# Side-chain changes in a minibinder against ThiS

The starting design is a 92-residue minibinder that lays its first helix against the thiamine biosynthesis protein ThiS from Lactobacillaceae, with its second helix and a loop alongside. None of these binders has been made or tested; all structures and binding effects are predictions.

Target sequence: MVIVNGQTETGIVGQTITEFLTQRGAPLENIVVERNGDIVHRADFDVTLVAENDKLELISFVGGG

Starting binder sequence: GKKYEVYYAEEGGGYLPIIDLEVENKRFTEKELRKELKLLVTFIVYKFIKKNGVSESKKFLEELEKKLEKQLKKFLDTDKVKVEVEIIIFPQ

Predicted starting complex, target first:
């Protein structure tokens, strides 16, 4: 069981952060991912796997910049 | 270290957090650092305010400053981080 933004998600264990975000259509360049209280560096999205019992907080910042 | 200032504005929020940072940076180029700091600081401030509400109190500001320092020290892999927070709340 994985919790994403306070909601239970199923079927994502074993995906990289990149795969997970891509499936949601998230803006990889303008999103912050906190995994279990730690910010995941953007350079590590491709190698960080979603694990059982992970708590993910995601916030994207879209717009002009 | 170098000094940075981040403004965070949420549409319709009625407040403006201003975050002054002094950080040691050995991990990023200057352009990368400005982008990552903007995103990360905005994320932390947004989460903190969403959980606790917004306030101008000294206690609120000190707690937010401590959270920012802790997260930035981890993110930049350095003990040399200073944070000062000010929040302007607009009248209704």
């Amino acid at each position: 069981m994985v919790i994403v933004n306070g909601q239970t998600e199923t079927g994502i264990v074993g995906q990289t952060i990149t795969e997970f975000l891509t499936q949601r259509g998230a803006p990889l360049e303008n999103i912050v991912v906190e995994r279990n209280g730690d910010i995941v560096h953007r350079a590590d999205f491709d190698v960080t796997l979603v694990a059982e019992n992970d708590k993910l907080e995601l916030i994207s910042f879209v717009g002009g910049g | 270290g170098k000094k940075y200032e981040v403004y965070y504005a949420e549409e319709g929020g009625g407040y403006l957090p201003i975050i002054d940072l002094e950080v040691e940076n050995k991990r990023f180029t200057e352009k990368e650092l400005r982008k990552e700091l903007k995103l990360l600081v905005t994320f932390i401030v947004y989460k903190f305010i969403k959980k606790n509400g917004v306030s101008e109190s000294k206690k609120f500001l000190e707690e937010l400053e401590k959270k920012l320092e802790k997260q930035l020290k981890k993110f930049l892999d350095t003990d040399k981080v200073k944070v000062e927070v000010e929040i302007i709340i607009f009248p209704q």

Along binder helix 1, L39, L40, T42, F43 and Y46 meet a largely nonpolar surface that includes target V32, I39, I59 and F61. Binder E36, K47 and K74 form salt bridges with target R42, E34 and D38, respectively, while binder R27, F28 and F75 gather around target H41.

Each trial mutates the best binder so far, called the parent sequence, and is judged against it. Only improvements are carried forward.

## Trial 1: F28->V and L39->F

Binder loop residue F28 rests against target H41, and L39 in helix 1 touches target N30 and F61. Together, F28->V and L39->F probably impair binding. The variant cannot be placed reliably on the target, and either mutation could be responsible.

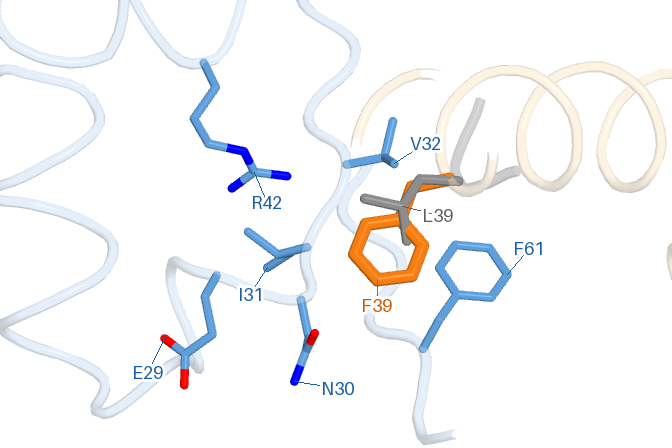
L39->F, with the old side chain in gray, the new one in orange, and target residues including N30 and F61 in blue. In every panel, a dashed line is a polar contact in that particular model; the description keeps to bonds found in a majority of the models.

## Trial 2: E69->K

Binder E69, in helix 2, has no lasting contact with the target. After E69->K, the binder is predicted to bind much as before. The lysine finds no partner either, which probably explains why reversing the charge matters so little.

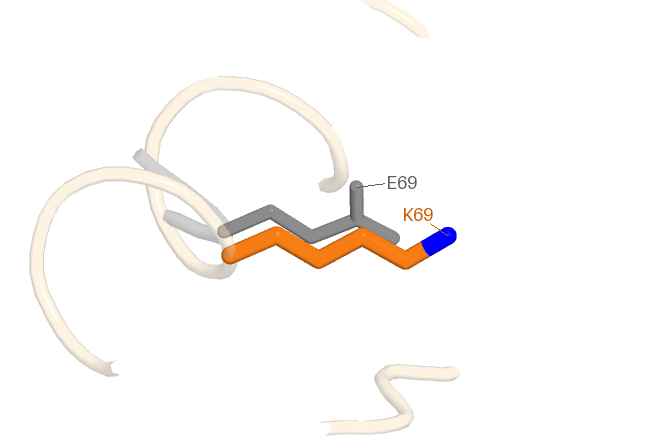
E69->K, with no target residue near enough to be drawn.

## Trial 3: T42->N

In helix 1, binder T42 lies against target F61. T42->N registers as a predicted improvement on the parent sequence and is kept. Asparagine touches the same ring, so the contacts do not explain the gain.

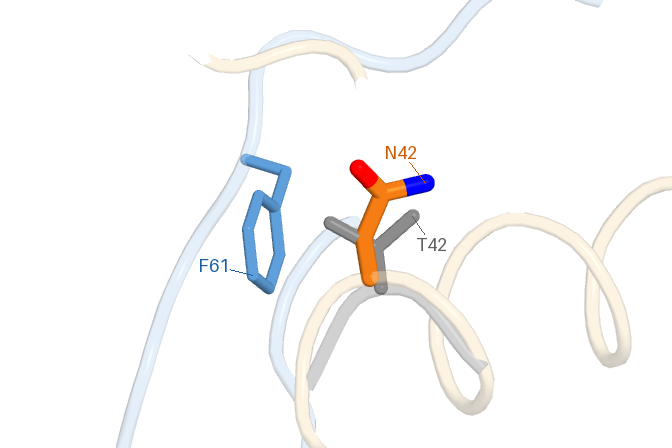
T42->N beside target F61.

## Trial 4: F43->M

In the parent sequence, F43 projects from helix 1 toward target V32, E34, I39, E57, I59 and F61. F43->M yields a binder expected to grip the target far less firmly. No dependable binding arrangement emerges. A flexible methionine is probably a poor substitute for a flat, rigid ring on this patch.

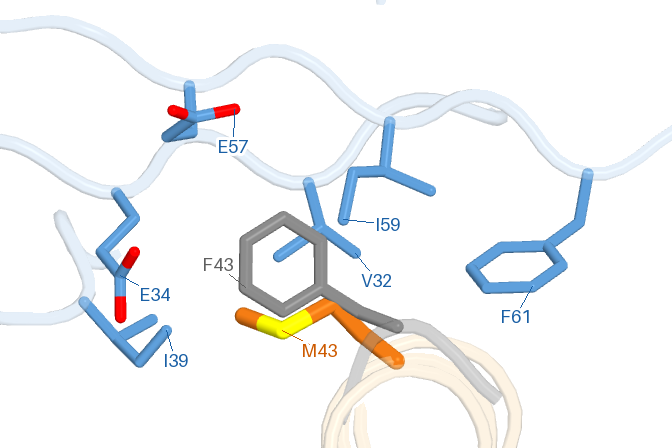
F43->M among target V32, E34, I39, E57, I59 and F61.

## Trial 5: R27->D and F43->A

Binder loop residue R27 leans on target H41, while F43 covers the patch around target V32 and I59. Between the parent sequence and the variant with R27->D and F43->A, the better predicted binder is the parent.

D27 makes no stable contact, and A43 reaches only target V32 and I59. Either loss could contribute. The penalty is smaller than for F43->M alone, so side-chain size at position 43 does not by itself account for the results.

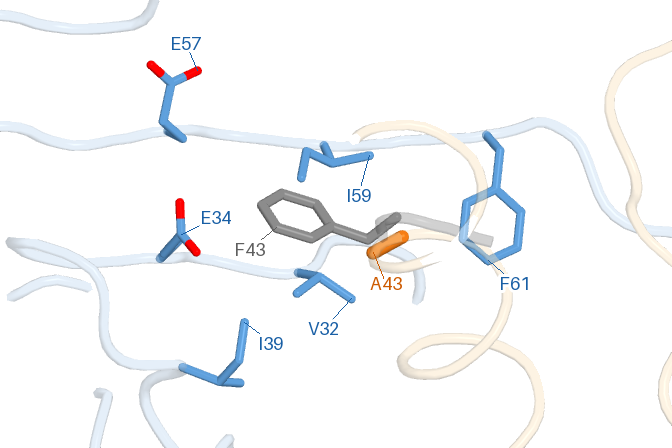
F43->A facing target V32, E34, I39, E57, I59 and F61.

## Trial 6: K47->R

Binder K47, in helix 1, forms a salt bridge with target E34 and touches target I59. With K47->R, the modelled interaction is severely undermined, and the binder's position becomes uncertain. The positive charge is preserved, so the site may poorly accommodate arginine's longer reach and broader tip.

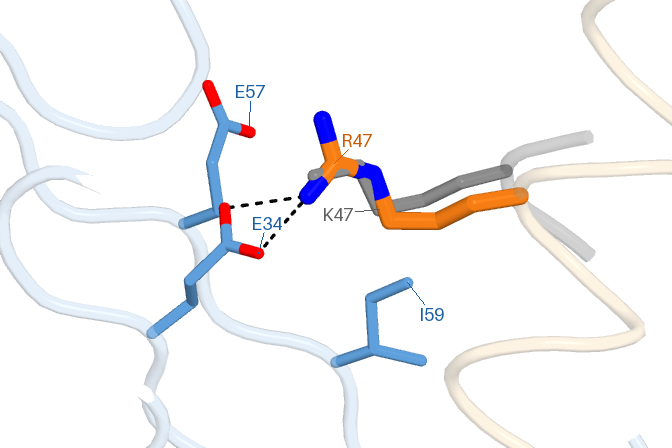
K47->R near target E34, E57 and I59.

## Trial 7: L40->V

Binder L40, also in helix 1, sits against target I39. L40->V is predicted to improve binding greatly and joins the parent sequence.

Valine keeps the contact, binder I44 now reaches target I39 too, and binder R27 gains a salt bridge with target D44. The shorter side chain may let the helix settle closer, bringing other residues into range.

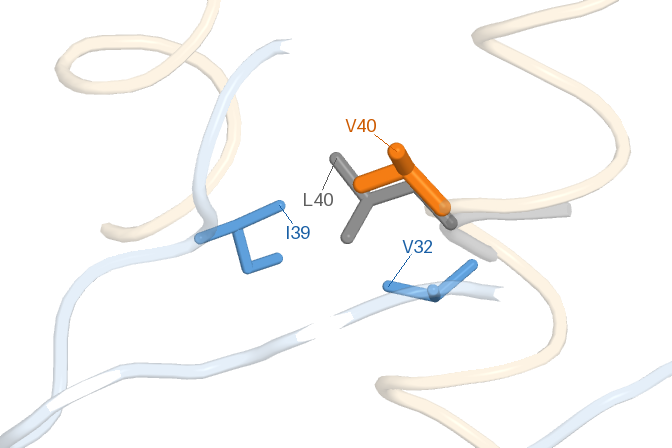
L40->V beside target V32 and I39.

## Trial 8: F43->L and F75->Y

Binder F43 occupies the patch around target V32 and I59. F75, in helix 2, touches target I39 and H41 and hydrogen-bonds to the latter through its own backbone. After F43->L and F75->Y, the binder is expected to bind far more loosely. There is no trustworthy model of the complex, and this trial alone cannot divide the blame.

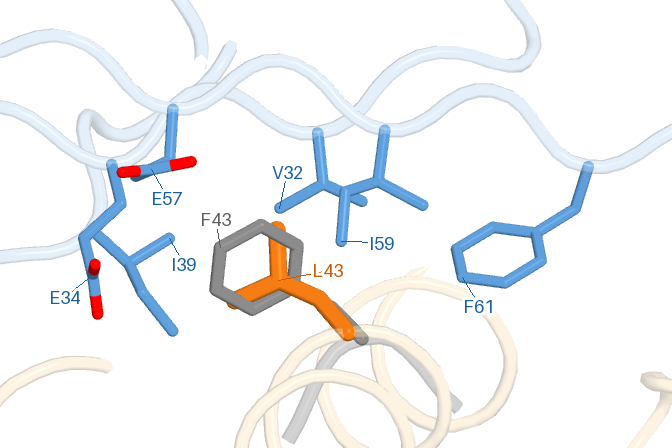
F43->L surrounded by target V32, E34, I39, E57, I59 and F61.

## Trial 9: E10->V and R27->M

Both positions lie in binder loops. E10 only grazes target F61, whereas R27 rests on target H41, hydrogen-bonds to it and pairs with target D44. The combination of E10->V and R27->M ranks as a computed improvement, and both mutations are carried forward.

V10 now packs against target F61, and M27 stays on target H41 without arginine's polar bonds. Exposed polar bonds compete with water, so exchanging them for nonpolar packing may be favorable, although neither mutation can be credited alone.

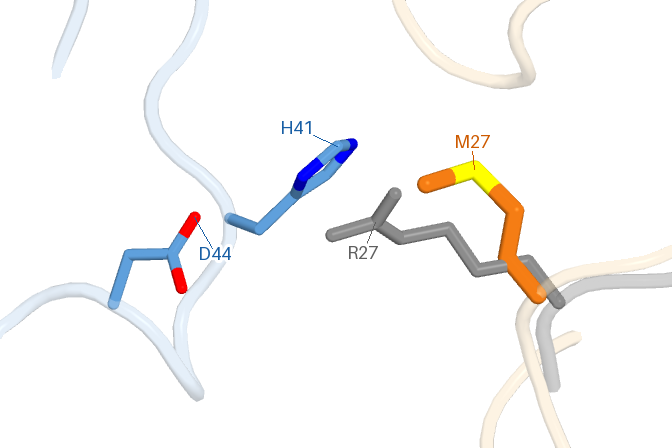
R27->M near target H41 and D44.

## Trial 10: M27->N

The binder's new M27 lies against target H41. M27->N gives a binder predicted to hold the target less firmly than the parent sequence does. Asparagine keeps no steady contact, although binder F28 now meets target H41. The shorter, more polar side chain probably cannot cover the histidine as methionine does.

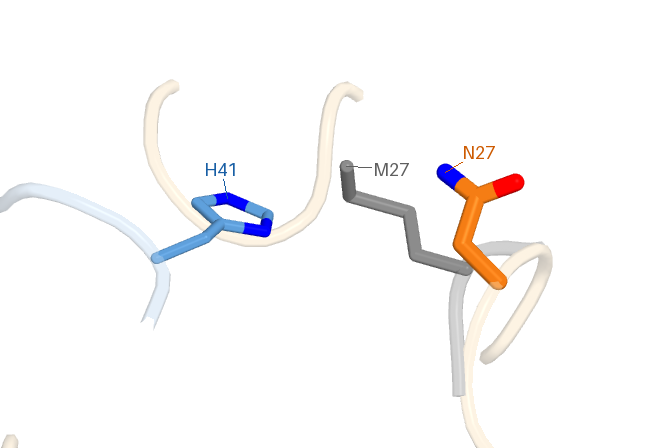
M27->N beside target H41.

## Trial 11: K35->A

Binder K35, in helix 1, lies along target E29, forming a salt bridge with its side chain and a hydrogen bond with its backbone. It also sits near the like charge of target R42. Of the parent sequence and the K35->A variant, the parent is the better modelled binder.

Alanine loses all these contacts. Engaging target E29 appears to be worth more than relieving any repulsion from target R42.

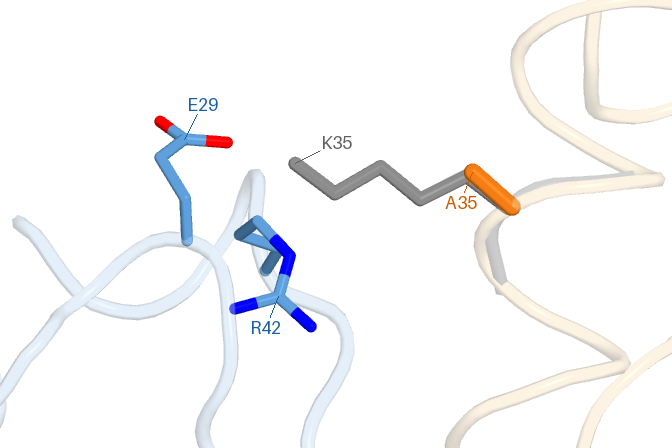
K35->A with target E29 and R42.

## Trial 12: V23->A and M27->R

Binder V23, in strand 2, has no regular target partner, while M27 touches target H41. Owing to V23->A and M27->R, the predicted interaction is greatly weakened.

R27 meets target H41 and forms a salt bridge with target D44, binder F28 gains contact with target H41, and binder K35 is no longer close to target R42. None of this explains the loss. A23 remains outside the interface, but its smaller size might loosen the binder's own fold.

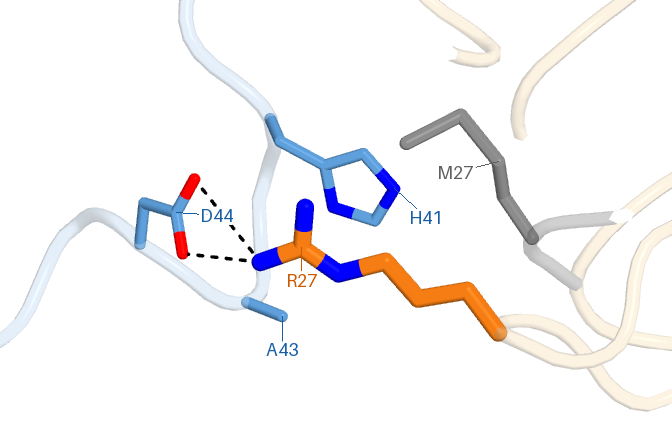
M27->R near target H41, A43 and D44.

## Trial 13: F75->S

Binder F75 covers target I39 and H41, with a backbone hydrogen bond to the histidine. F75->S is predicted to impair binding severely, and the variant has no well-defined placement. Serine offers the same backbone groups, so losing the large aromatic side chain is the likely cause.

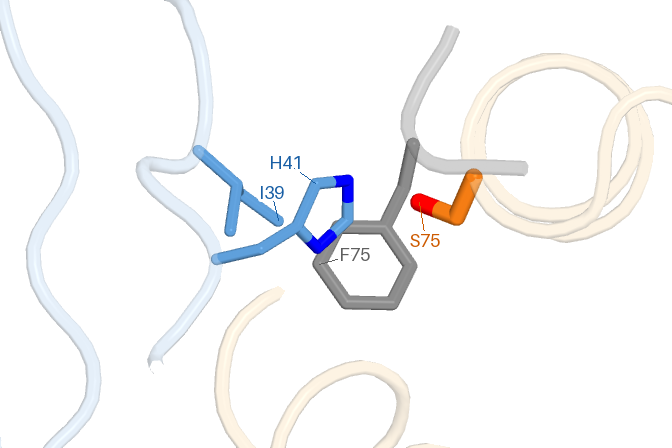
F75->S facing target I39 and H41.

## Trial 14: V23->L and M27->R

Again, binder V23 lies outside the interface and M27 rests on target H41. After V23->L and M27->R, the binder is expected to bind more loosely.

L23 makes no lasting target contact. R27 touches and hydrogen-bonds to target H41 and pairs with target D44, so added polar bonds do not guarantee a better design. The loss is milder than in trial 12, suggesting that position 23 tolerates leucine better than alanine, but the arginine's own effect is not isolated.

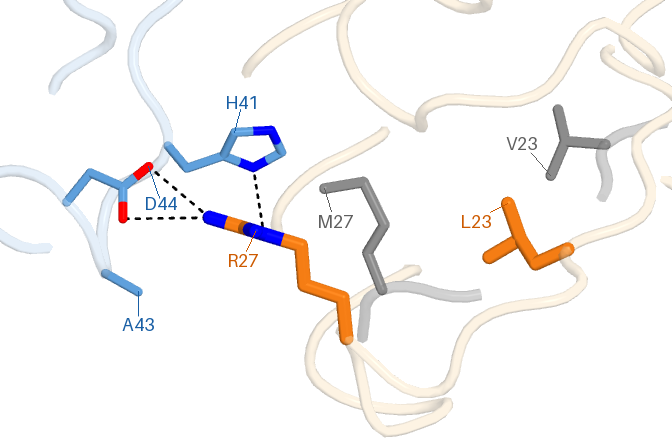
M27->R and V23->L, with target H41, A43 and D44.

## Trial 15: D79->E

Binder D79 sits in a loop with no persistent target contact. D79->E amounts to no appreciable change in predicted binding. Glutamate keeps the charge and likewise lacks a partner, which probably leaves the interface as it was.

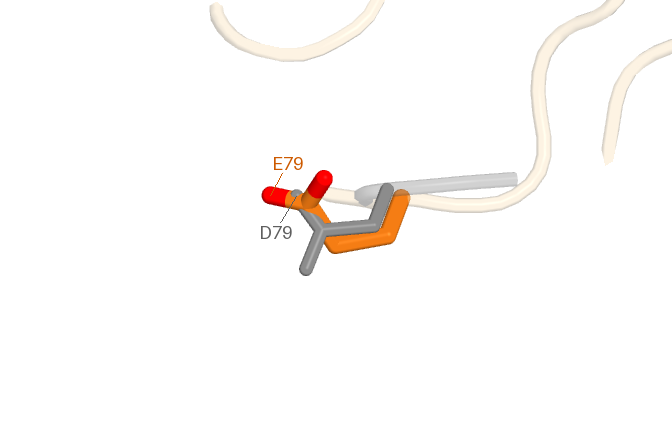
D79->E, with no target residue within drawing range.

## Trial 16: K74->R

Binder K74, in helix 2, forms a salt bridge with target D38. K74->R yields a binder predicted to grip about as firmly as the parent sequence, so lysine stays. Arginine preserves the bridge. In contrast to position 47, this site seems to accept either shape of positive side chain.

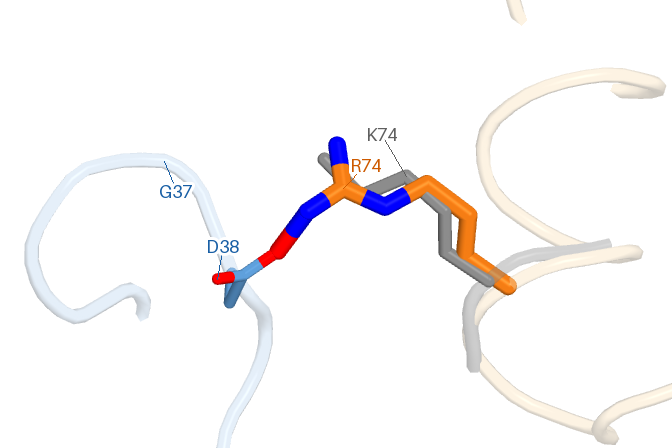
K74->R beside target G37 and D38.

## Trial 17: L39->K and F43->H

Binder L39 touches target N30 and F61, and F43, one helical turn away, spans the adjoining patch. Set against the variant with L39->K and F43->H, the parent sequence is by far the better predicted binder.

The variant cannot be positioned with confidence. Both mutations bring polar groups to a largely nonpolar surface, where shedding their water is probably costly, though their separate effects are unknown.

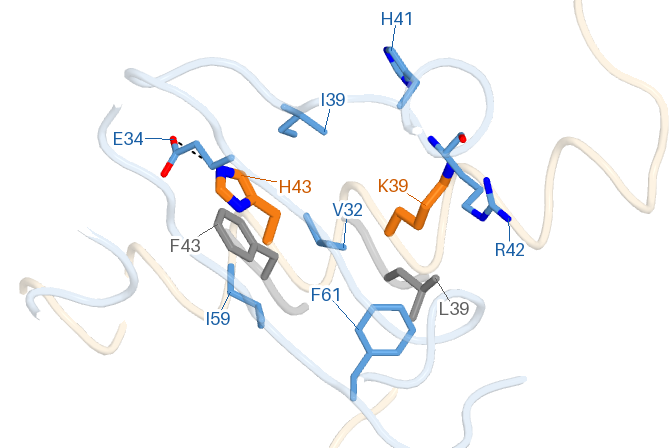
F43->H and L39->K among target residues including V32, I39, I59 and F61.

## Trial 18: F75->Y

Binder F75 lies on target I39 and H41, and here it changes alone. With F75->Y, the computed interaction is essentially undisturbed, and phenylalanine stays.

Tyrosine retains the packing and the backbone hydrogen bond, so either ring appears to serve. This points to F43->L as the likelier cause of the loss in trial 8, although the parent sequence has since changed.

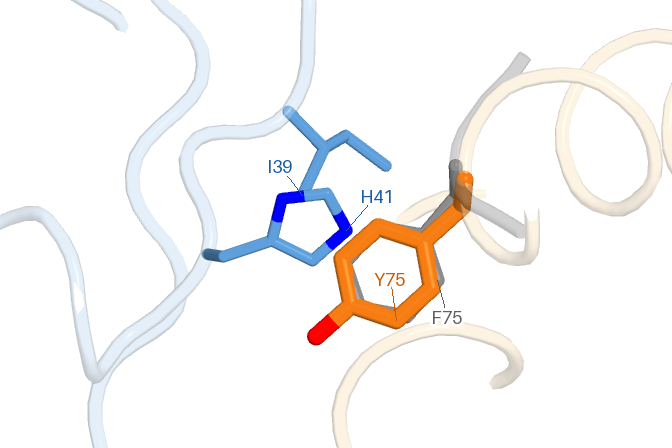
F75->Y against target I39 and H41.

## Trial 19: F28->L

In the parent sequence, loop residue F28 only brushes target H41. F28->L is predicted to impair binding sharply.

Leucine has no steady contact, and binder M27 also loses its hold on target H41. The ring may brace the loop and position its neighbor, an inference consistent with trial 1, which includes F28->V.

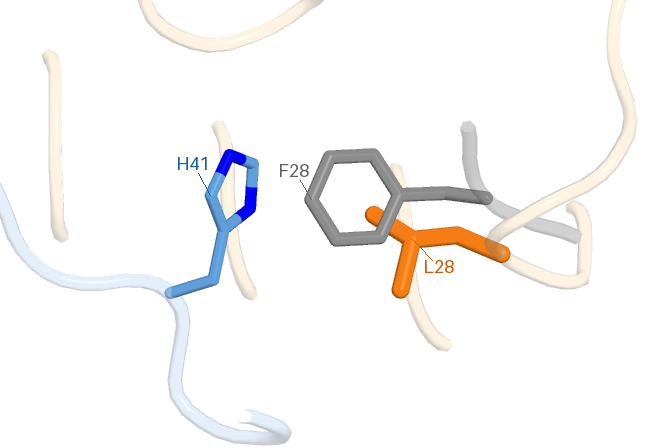
F28->L near target H41.

## The resulting design

The best design is the variant from trial 9, carrying E10->V, R27->M, L40->V and T42->N. It is predicted to bind far better than the starting design, and its interface is modelled with confidence.

Final binder sequence: GKKYEVYYAVEGGGYLPIIDLEVENKMFTEKELRKELKLVVNFIVYKFIKKNGVSESKKFLEELEKKLEKQLKKFLDTDKVKVEVEIIIFPQ

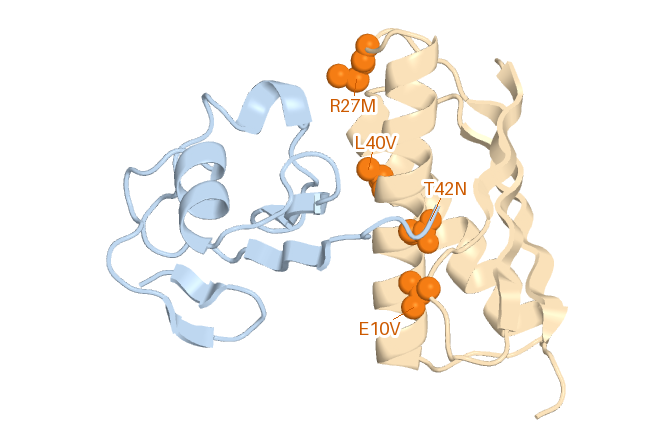
The final complex, with the target in pale blue, the binder in pale orange, and side chains that differ from the start as orange spheres.

## What ThiS wants from a binder

The predictions favor a nonpolar center on helix 1. Binder F43 covers target V32, I39, I59 and F61, flanked by binder L39, I44, Y46 and a compact valine at position 40. Asparagine is preferred to threonine at binder position 42, for reasons the contacts do not reveal.

Around target H41, they favor phenylalanine or tyrosine at binder position 75, phenylalanine at 28 and methionine at 27. That methionine outperforms asparagine, while its advantage over arginine is seen only alongside other changes, such as placing binder V10 on target F61.

At the rim, the favored design pairs binder K35, E36, K47 and K74 with target E29, R42, E34 and D38, respectively. Binder position 74 accepts arginine, whereas position 47 strongly prefers lysine.

The predictions argue against replacing binder F43, removing the ring at 28 or 75, trimming K35 to alanine, or placing a short polar residue at 27. Changes at binder V23 and L39 also call for caution, though they appear only in double mutants.